The target is a bacterial DNA-binding transcriptional regulator of the ArsR family.

Target sequence: MTDPLSAAAEPNRRRLLQLLASGPQSVTELAGQFPVTRSAISQHLLVLAEAGLVAAEKSGRQRFYRVVPDGLRRLQAEIDRFWTAELDLLVADADELHRAGAHPPPGDPDSHDPDSHDPHSQE

The site is helical and draws on two parts of the target, one near the start of the chain and a longer stretch in its second half. Both mix hydrophobic side chains with polar and charged ones. The binder is a 76-residue minibinder with three helices.

Starting binder sequence: SSGEEDRETRSLAARGRELNAAFRKQLNASGKVSSELAVELRSVVSKLLSPAEKFGRKRAATLPAILAALIDAVAE

In silico complex, binder last:
Amino acid sequence: MTDPLSAAAEPNRRRLLQLLASGPQSVTELAGQFPVTRSAISQHLLVLAEAGLVAAEKSGRQRFYRVVPDGLRRLQAEIDRFWTAELDLLVADADELHRAGAHPPPGDPDSHDPDSHDPHSQE
Amino acid sequence: SSGEEDRETRSLAARGRELNAAFRKQLNASGKVSSELAVELRSVVSKLLSPAEKFGRKRAATLPAILAALIDAVAE
Repeated sequence: MTDPLSAAAEPNRRRLLQLLASGPQSVTELAGQFPVTRSAISQHLLVLAEAGLVAAEKSGRQRFYRVVPDGLRRLQAEIDRFWTAELDLLVADADELHRAGAHPPPGDPDSHDPDSHDPHSQE
Repeated sequence: SSGEEDRETRSLAARGRELNAAFRKQLNASGKVSSELAVELRSVVSKLLSPAEKFGRKRAATLPAILAALIDAVAE
């Protein structure tokens, strides 16, 4: 199962998304804009489609691709998840290292302020 | 120093959240994002991911590429 983050990470697939943001295009039209084979572009489009970022439609003998609006929302949601969930874990890790140095477990009944003087930045 | 690293991380986190909110707002309003906003957001993400790599968070290794992909799809 291809997730949208992995599908969008490859440079040719990123360029395909940019081209398709302007409207649907055929595989032939898309492939003409790259220095790789049509087969390689078709494979990239299948990866993007499997991830839900683009969709194929047949029109006669040609296959057209377009961006799926929900696919862009899913990419945005993954970015939002970083800012809300993963970043909080990063901050908590940093706080835990600081707290562990400043506030030992219950063998210290008379609590002291952590060092409230100038924090050491050079060390 | 852990104290200075904590403050820098919190400052970067606060800035990144502001930039991401602006990014989401521009994307929702017009489907496009200014390149200036996109460049600054990528810079903040890169700086935050350096500590994440130290702590072994695997998704952090792909985030700059994903941000670049979204930027390419929506930037003016």

All structures and binding effects described here are computed, and none is measured. Each round makes one edit to the parent, meaning the best design so far.

## Round 1: S2N

Following S2N, how does the binder compare with the parent?

Result: It is predicted to bind comparably. Neither serine nor asparagine makes a steady target contact from this spot at the start of helix 1. Binder Asp72 picks up a contact with target Gln18, to no evident benefit. The parent stays.

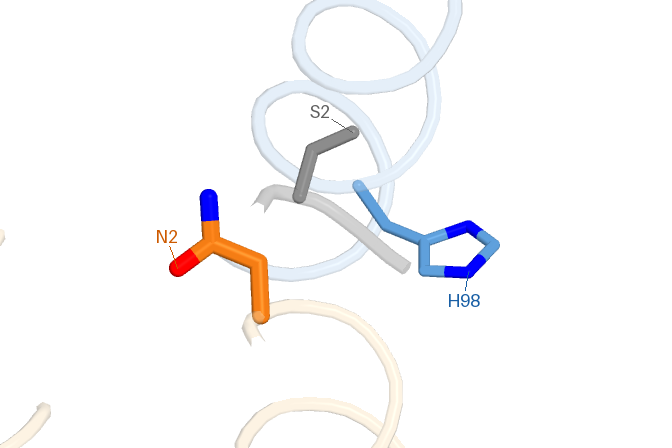
S2N is shown with target His98, with the old side chain gray, the new one orange and the target blue, as in all the close-ups. Throughout, dashed lines are the polar contacts of just the one model drawn; a bond that most other predictions lack is treated as absent in the text.

## Round 2: R24Q

True or false: relative to the parent, R24Q would favor binding?

Result: False; predicted binding is about the same. In helix 1, binder Arg24 rests against target Gln76 and forms a salt bridge with target Asp80. Glutamine gives up the bridge but adds a hydrogen bond to Gln76, which may be an even trade. The edit is not kept.

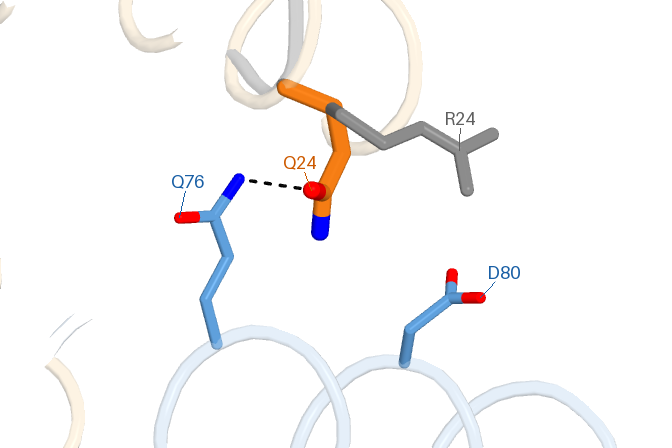
R24Q is shown with target Gln76 and Asp80, the old binder laid onto the new pose.

## Round 3: L67Q

Suppose someone swaps in L67Q. Is that an upgrade for binding?

Result: Yes, a predicted upgrade. Binder Leu67, in helix 3, has no lasting contact with the target, whereas glutamine lies against target Ile79. Binder Asp72 also meets target Gln18. Glutamine may suit a spot where hydrophobic and polar target residues sit side by side. The edit is carried forward.

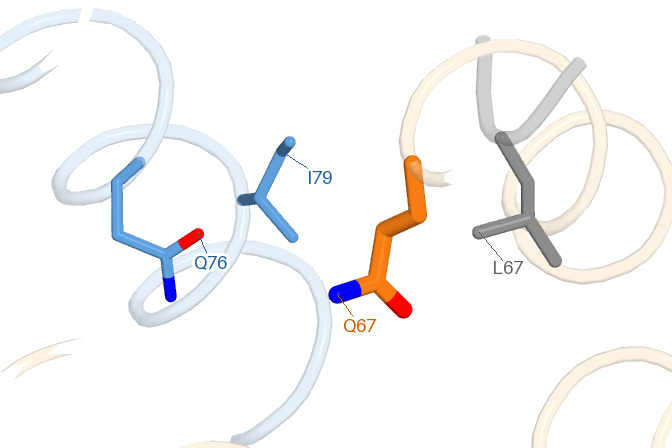
L67Q is shown with target Gln76 and Ile79.

## Round 4: L70V

Does L70V damage binding to the target?

Result: It doesn't; modelled binding improves. Binder Leu70, in helix 3, touches target Leu72, Leu75, Gln76 and Ile79, while valine reaches only Leu75. Meanwhile binder Gln67 gains a hydrogen bond to target Gln76, so the shorter side chain may leave its neighbor room to settle. The edit joins the parent.

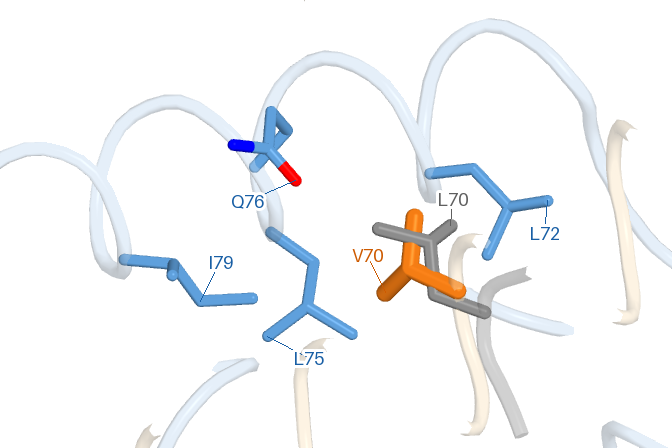
L70V is shown among target Leu72, Leu75, Gln76 and Ile79.

## Round 5: A73Q

Is A73Q favorable or unfavorable for binding?

Result: Strongly unfavorable in the prediction. Binder Ala73, in helix 3, just grazes target Leu17, Ala21 and Leu72. Glutamine hydrogen-bonds to the Leu17 backbone and presses on Ala21, but contacts elsewhere disappear, including the bond from binder Gln67 to target Gln76. The extra bulk probably disturbs the wider fit. Alanine stays.

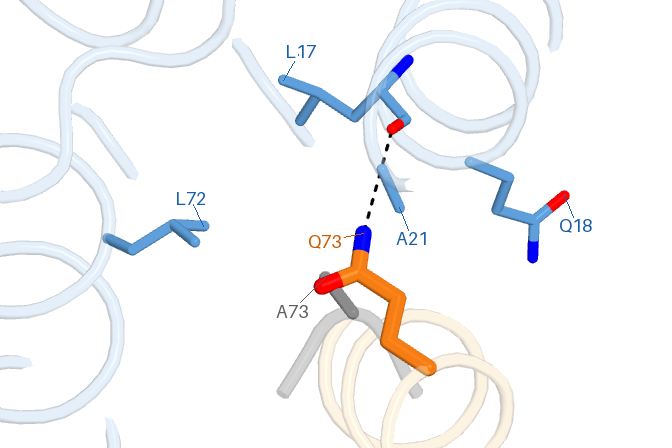
A73Q is shown with target Leu17, Gln18, Ala21 and Leu72.

## Round 6: S30Q

With S30Q in place, how does binding compare with the parent's?

Result: It is predicted to be worse. Binder Ser30, in helix 1, brushes target Arg73, and glutamine finds no steady partner. Binder Ile66 also loses touch with target Leu75. These small changes do not clearly explain the drop. The edit is set aside.

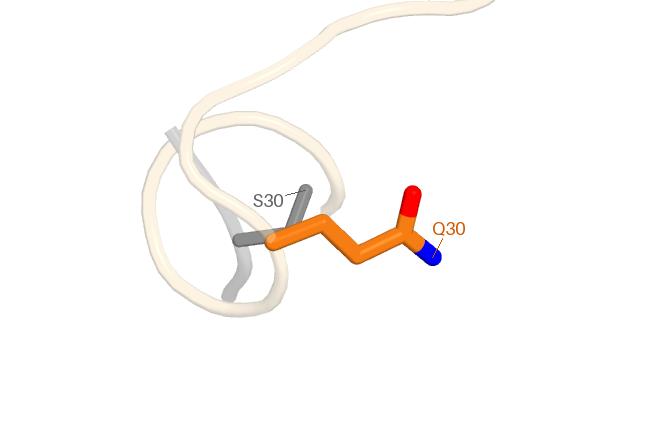
S30Q is shown with no target residue near enough to draw.

## Round 7: Q67F

True or false: Q67F would improve on the parent's binding?

Result: False; predicted binding is far worse. In the parent, binder Gln67 hydrogen-bonds to target Gln76 and Trp83 and lies against target Ile79 and Trp83. The variant cannot be placed on the target with confidence, so its contacts are unknown. Phenylalanine, like the earlier leucine, lacks the amide needed for those bonds, and its ring may also crowd the site. Glutamine stays.

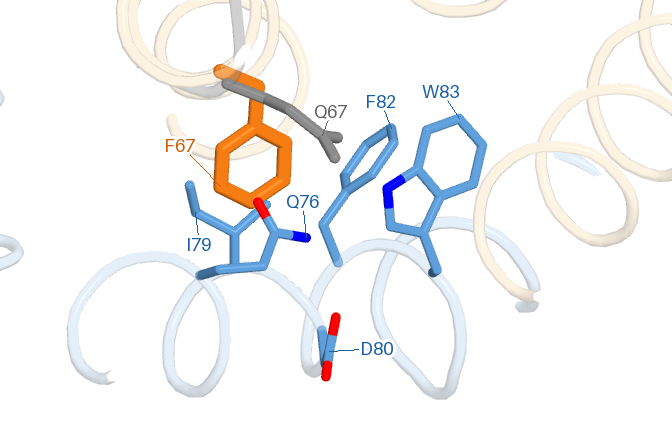
Q67F is laid onto the earlier design's pose, beside target Gln76, Ile79, Asp80, Phe82 and Trp83.

## Round 8: N20D

Would swapping in N20D be an upgrade for binding?

Result: No, a predicted downgrade. Binder Asn20, in helix 1, hydrogen-bonds to target Gln76, Asp80 and Trp83. Aspartate has nearly the same shape, but it loses those bonds and puts a negative charge close to Asp80. Repulsion is a likely cause. The parent is unchanged.

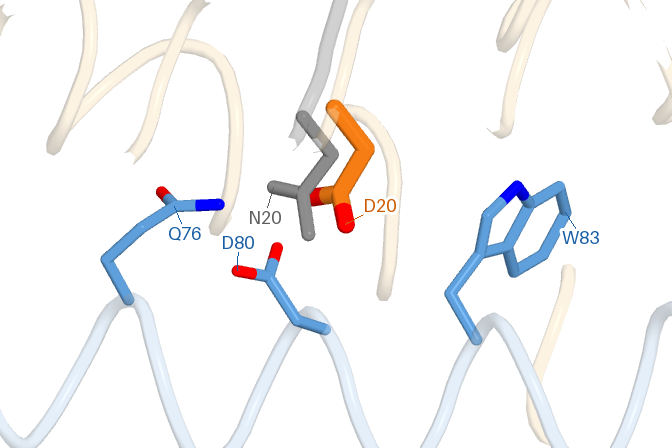
N20D is shown with target Gln76, Asp80 and Trp83.

## Round 9: F23V

Does F23V harm binding?

Result: It does; modelled binding suffers greatly. Binder Phe23, in helix 1, leans on target Gln76. With valine the pose shifts and this position meets target Thr84, while contacts from other binder residues to target Leu75, Phe82 and Leu87 are lost. The large ring may help seat the binder, and it is retained.

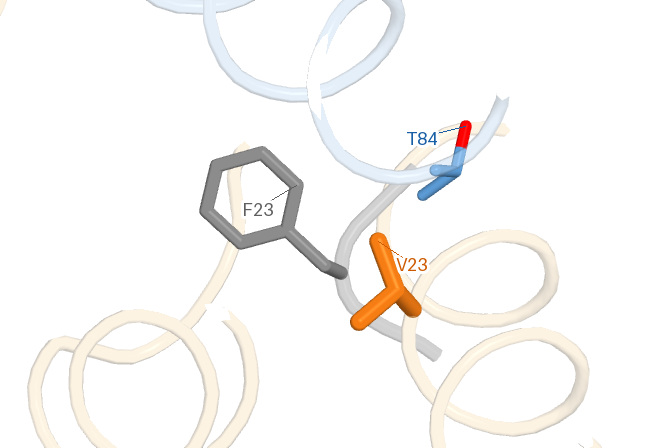
F23V is shown with target Thr84, the old binder laid onto the new pose.

## Round 10: D6L

Is D6L favorable or unfavorable for binding?

Result: Favorable, as computed. Binder Asp6, early in helix 1, touches only target Ala94, while leucine also reaches target Asp95 and His98. Binder Ser2 gains a hydrogen bond to that histidine and binder Thr9 meets target Val91, although binder Arg10 loses its salt bridge to Asp95. Trading a negative charge for hydrophobic surface probably suits this acidic stretch. The edit is carried forward.

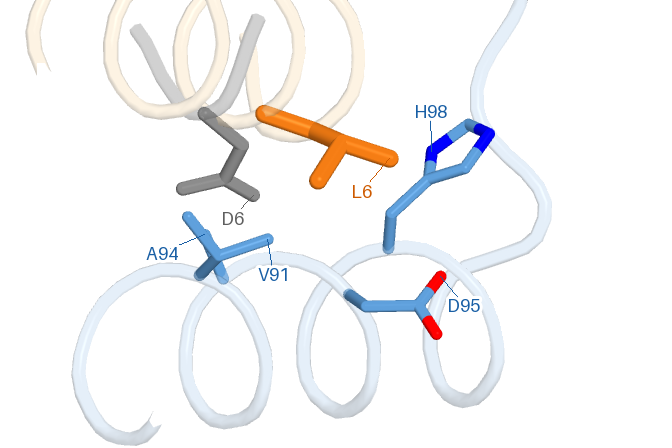
D6L is shown with target Val91, Ala94, Asp95 and His98, the old binder laid onto the new pose.

## Round 11: I66Y

Following I66Y, how does the binder compare with the parent?

Result: It is expected to bind far worse. Binder Ile66, in helix 3, nestles among target Leu5, Ala8, Ala9, Arg14 and Ile79. Tyrosine keeps most of these, exchanging Arg14 for target Phe82, and contacts elsewhere both come and go. They offer no clear explanation, though a large ring with a hydroxyl may fit this mostly hydrophobic patch poorly. Isoleucine stays.

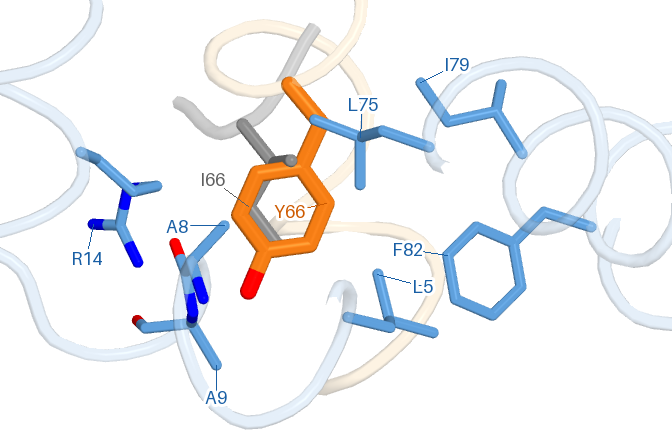
I66Y is shown among target Leu5, Ala8, Ala9, Arg14, Leu75, Ile79 and Phe82.

## Round 12: L27A

True or false: relative to the parent, L27A would favor binding?

Result: False; it is predicted to disfavor binding strongly. Binder Leu27, in helix 1, lies against target Arg73 and Gln76, and its backbone hydrogen-bonds to Arg73. Alanine holds none of these contacts, and binder Gln67 loses its bond to Gln76. A methyl group seems too short to support this region. The edit is dropped.

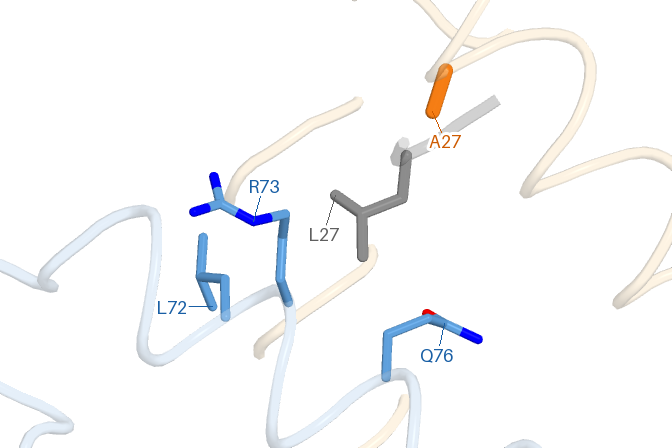
L27A is shown with target Leu72, Arg73 and Gln76.

## Round 13: L41F

Suppose someone swaps in L41F. Is that an upgrade for binding?

Result: Yes, a computed upgrade. Binder Leu41, in helix 2, makes no steady target contact, but phenylalanine reaches target Trp83. Binder Arg17 also engages that tryptophan, and binder Asn20 bonds to target Gln76. Enclosing Trp83 more fully seems to outweigh some packing lost by binder Thr9 and Leu48. The edit joins the parent.

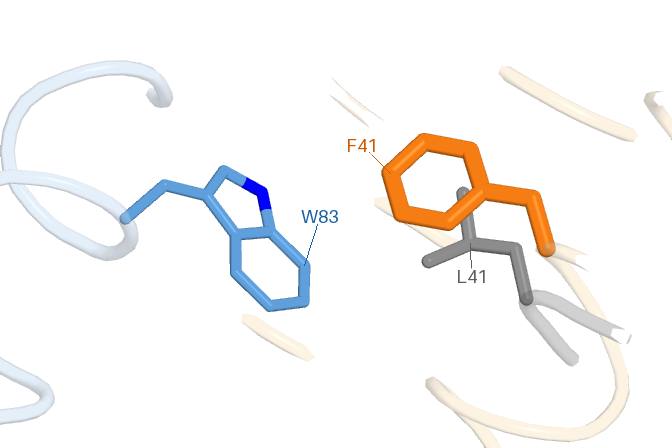
L41F is shown with target Trp83.

## Round 14: L48F

Does L48F damage binding to the target?

Result: It does; predicted binding suffers. Binder Leu48, in helix 2, already touches target Trp83. Phenylalanine keeps that contact and adds target Leu87, but binder Arg17 no longer packs against Trp83, and binder Val74 parts from target Leu72. Added bulk here may unsettle the fit elsewhere. Leucine stays.

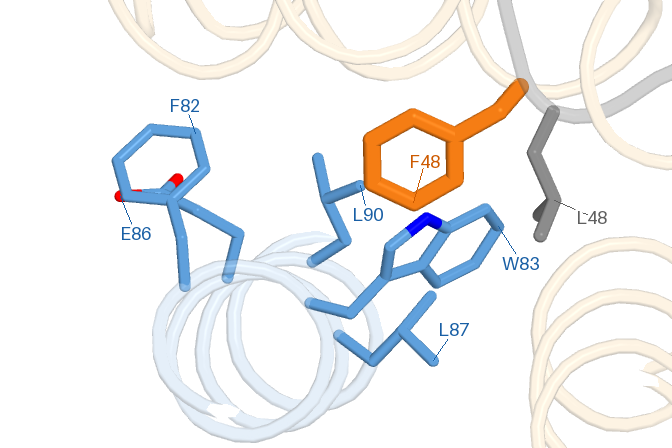
L48F is shown with target Phe82, Trp83, Glu86, Leu87 and Leu90.

## Round 15: N20D

On the present parent, is N20D favorable or unfavorable for binding?

Result: Strongly unfavorable in the prediction. Like binder Asn20, the aspartate hydrogen-bonds to target Gln76 and rests on target Trp83. Since those contacts survive this time, the negative charge beside target Asp80, common to both rounds, is the likeliest cause. The edit is not kept.

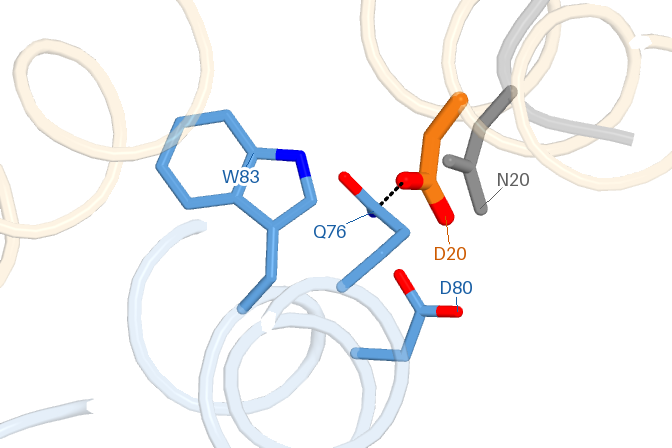
N20D is shown beside target Gln76, Asp80 and Trp83.

## Round 16: P64L

Following P64L, how does the binder compare with the parent?

Result: It is predicted to bind better. Binder Pro64, in helix 3, touches target Phe82, yet leucine has no steady target contact. Elsewhere, binder Thr9 gains target Val91 and Ala94 and binder Leu48 gains target Leu87, while some other contacts lapse. The benefit may be indirect: proline restricts the backbone and cannot donate a helical hydrogen bond, so replacing it could let the helix settle differently. The edit is kept.

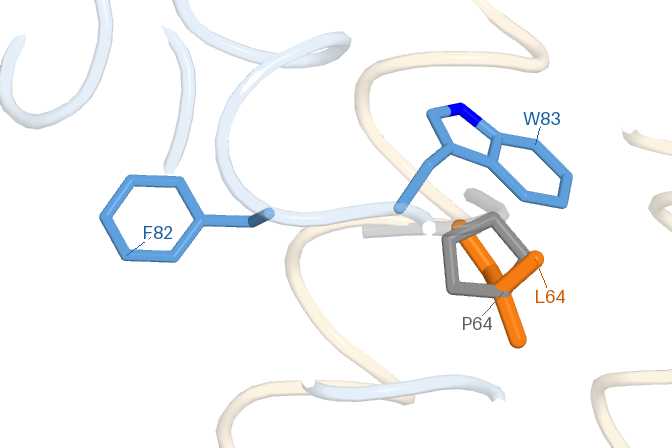
P64L is shown with target Phe82 and Trp83.

## The best design

The top-ranked variant carries D6L, L41F, P64L, L67Q and L70V. It is predicted to bind far better than the start, and its interface is modelled with confidence.

Final binder sequence: SSGEELRETRSLAARGRELNAAFRKQLNASGKVSSELAVEFRSVVSKLLSPAEKFGRKRAATLLAIQAAVIDAVAE

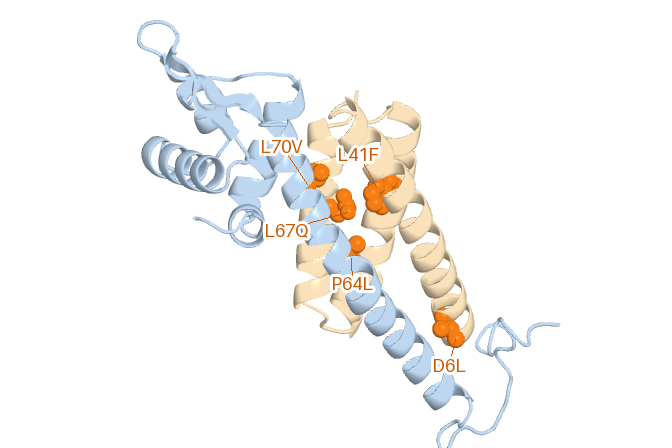
The whole final complex is shown with the target pale blue, the binder pale orange and the side chains that differ from the start as orange spheres.

## What this target wants

The predictions favor a binder that surrounds target Trp83 with hydrophobic side chains, here Phe41, Val45 and Leu48. They also favor neutral amides at binder positions 20 and 67, which between them hydrogen-bond to target Gln76, Asp80 and Trp83.

Along helix 1, they favor substantial hydrophobic residues: binder Phe23 against target Gln76, binder Leu27 against target Arg73 and Gln76, and binder Leu6 near target Ala94 and His98. Binder Arg17 and Arg57 form salt bridges with target Asp88 and Asp93, respectively, though no edit tests them. The bridge from binder Arg24 appears replaceable.

In binder helix 3, the predictions prefer modest side chains facing the target, namely Ile66, Val70 and Ala73, and leucine over proline at position 64.

They argue against a negative charge at binder position 20, smaller side chains at 23 and 27, aromatic rings at 48, 66 and 67, and glutamine at 30 or 73. An added contact is best judged together with what the rest of the interface gives up for it.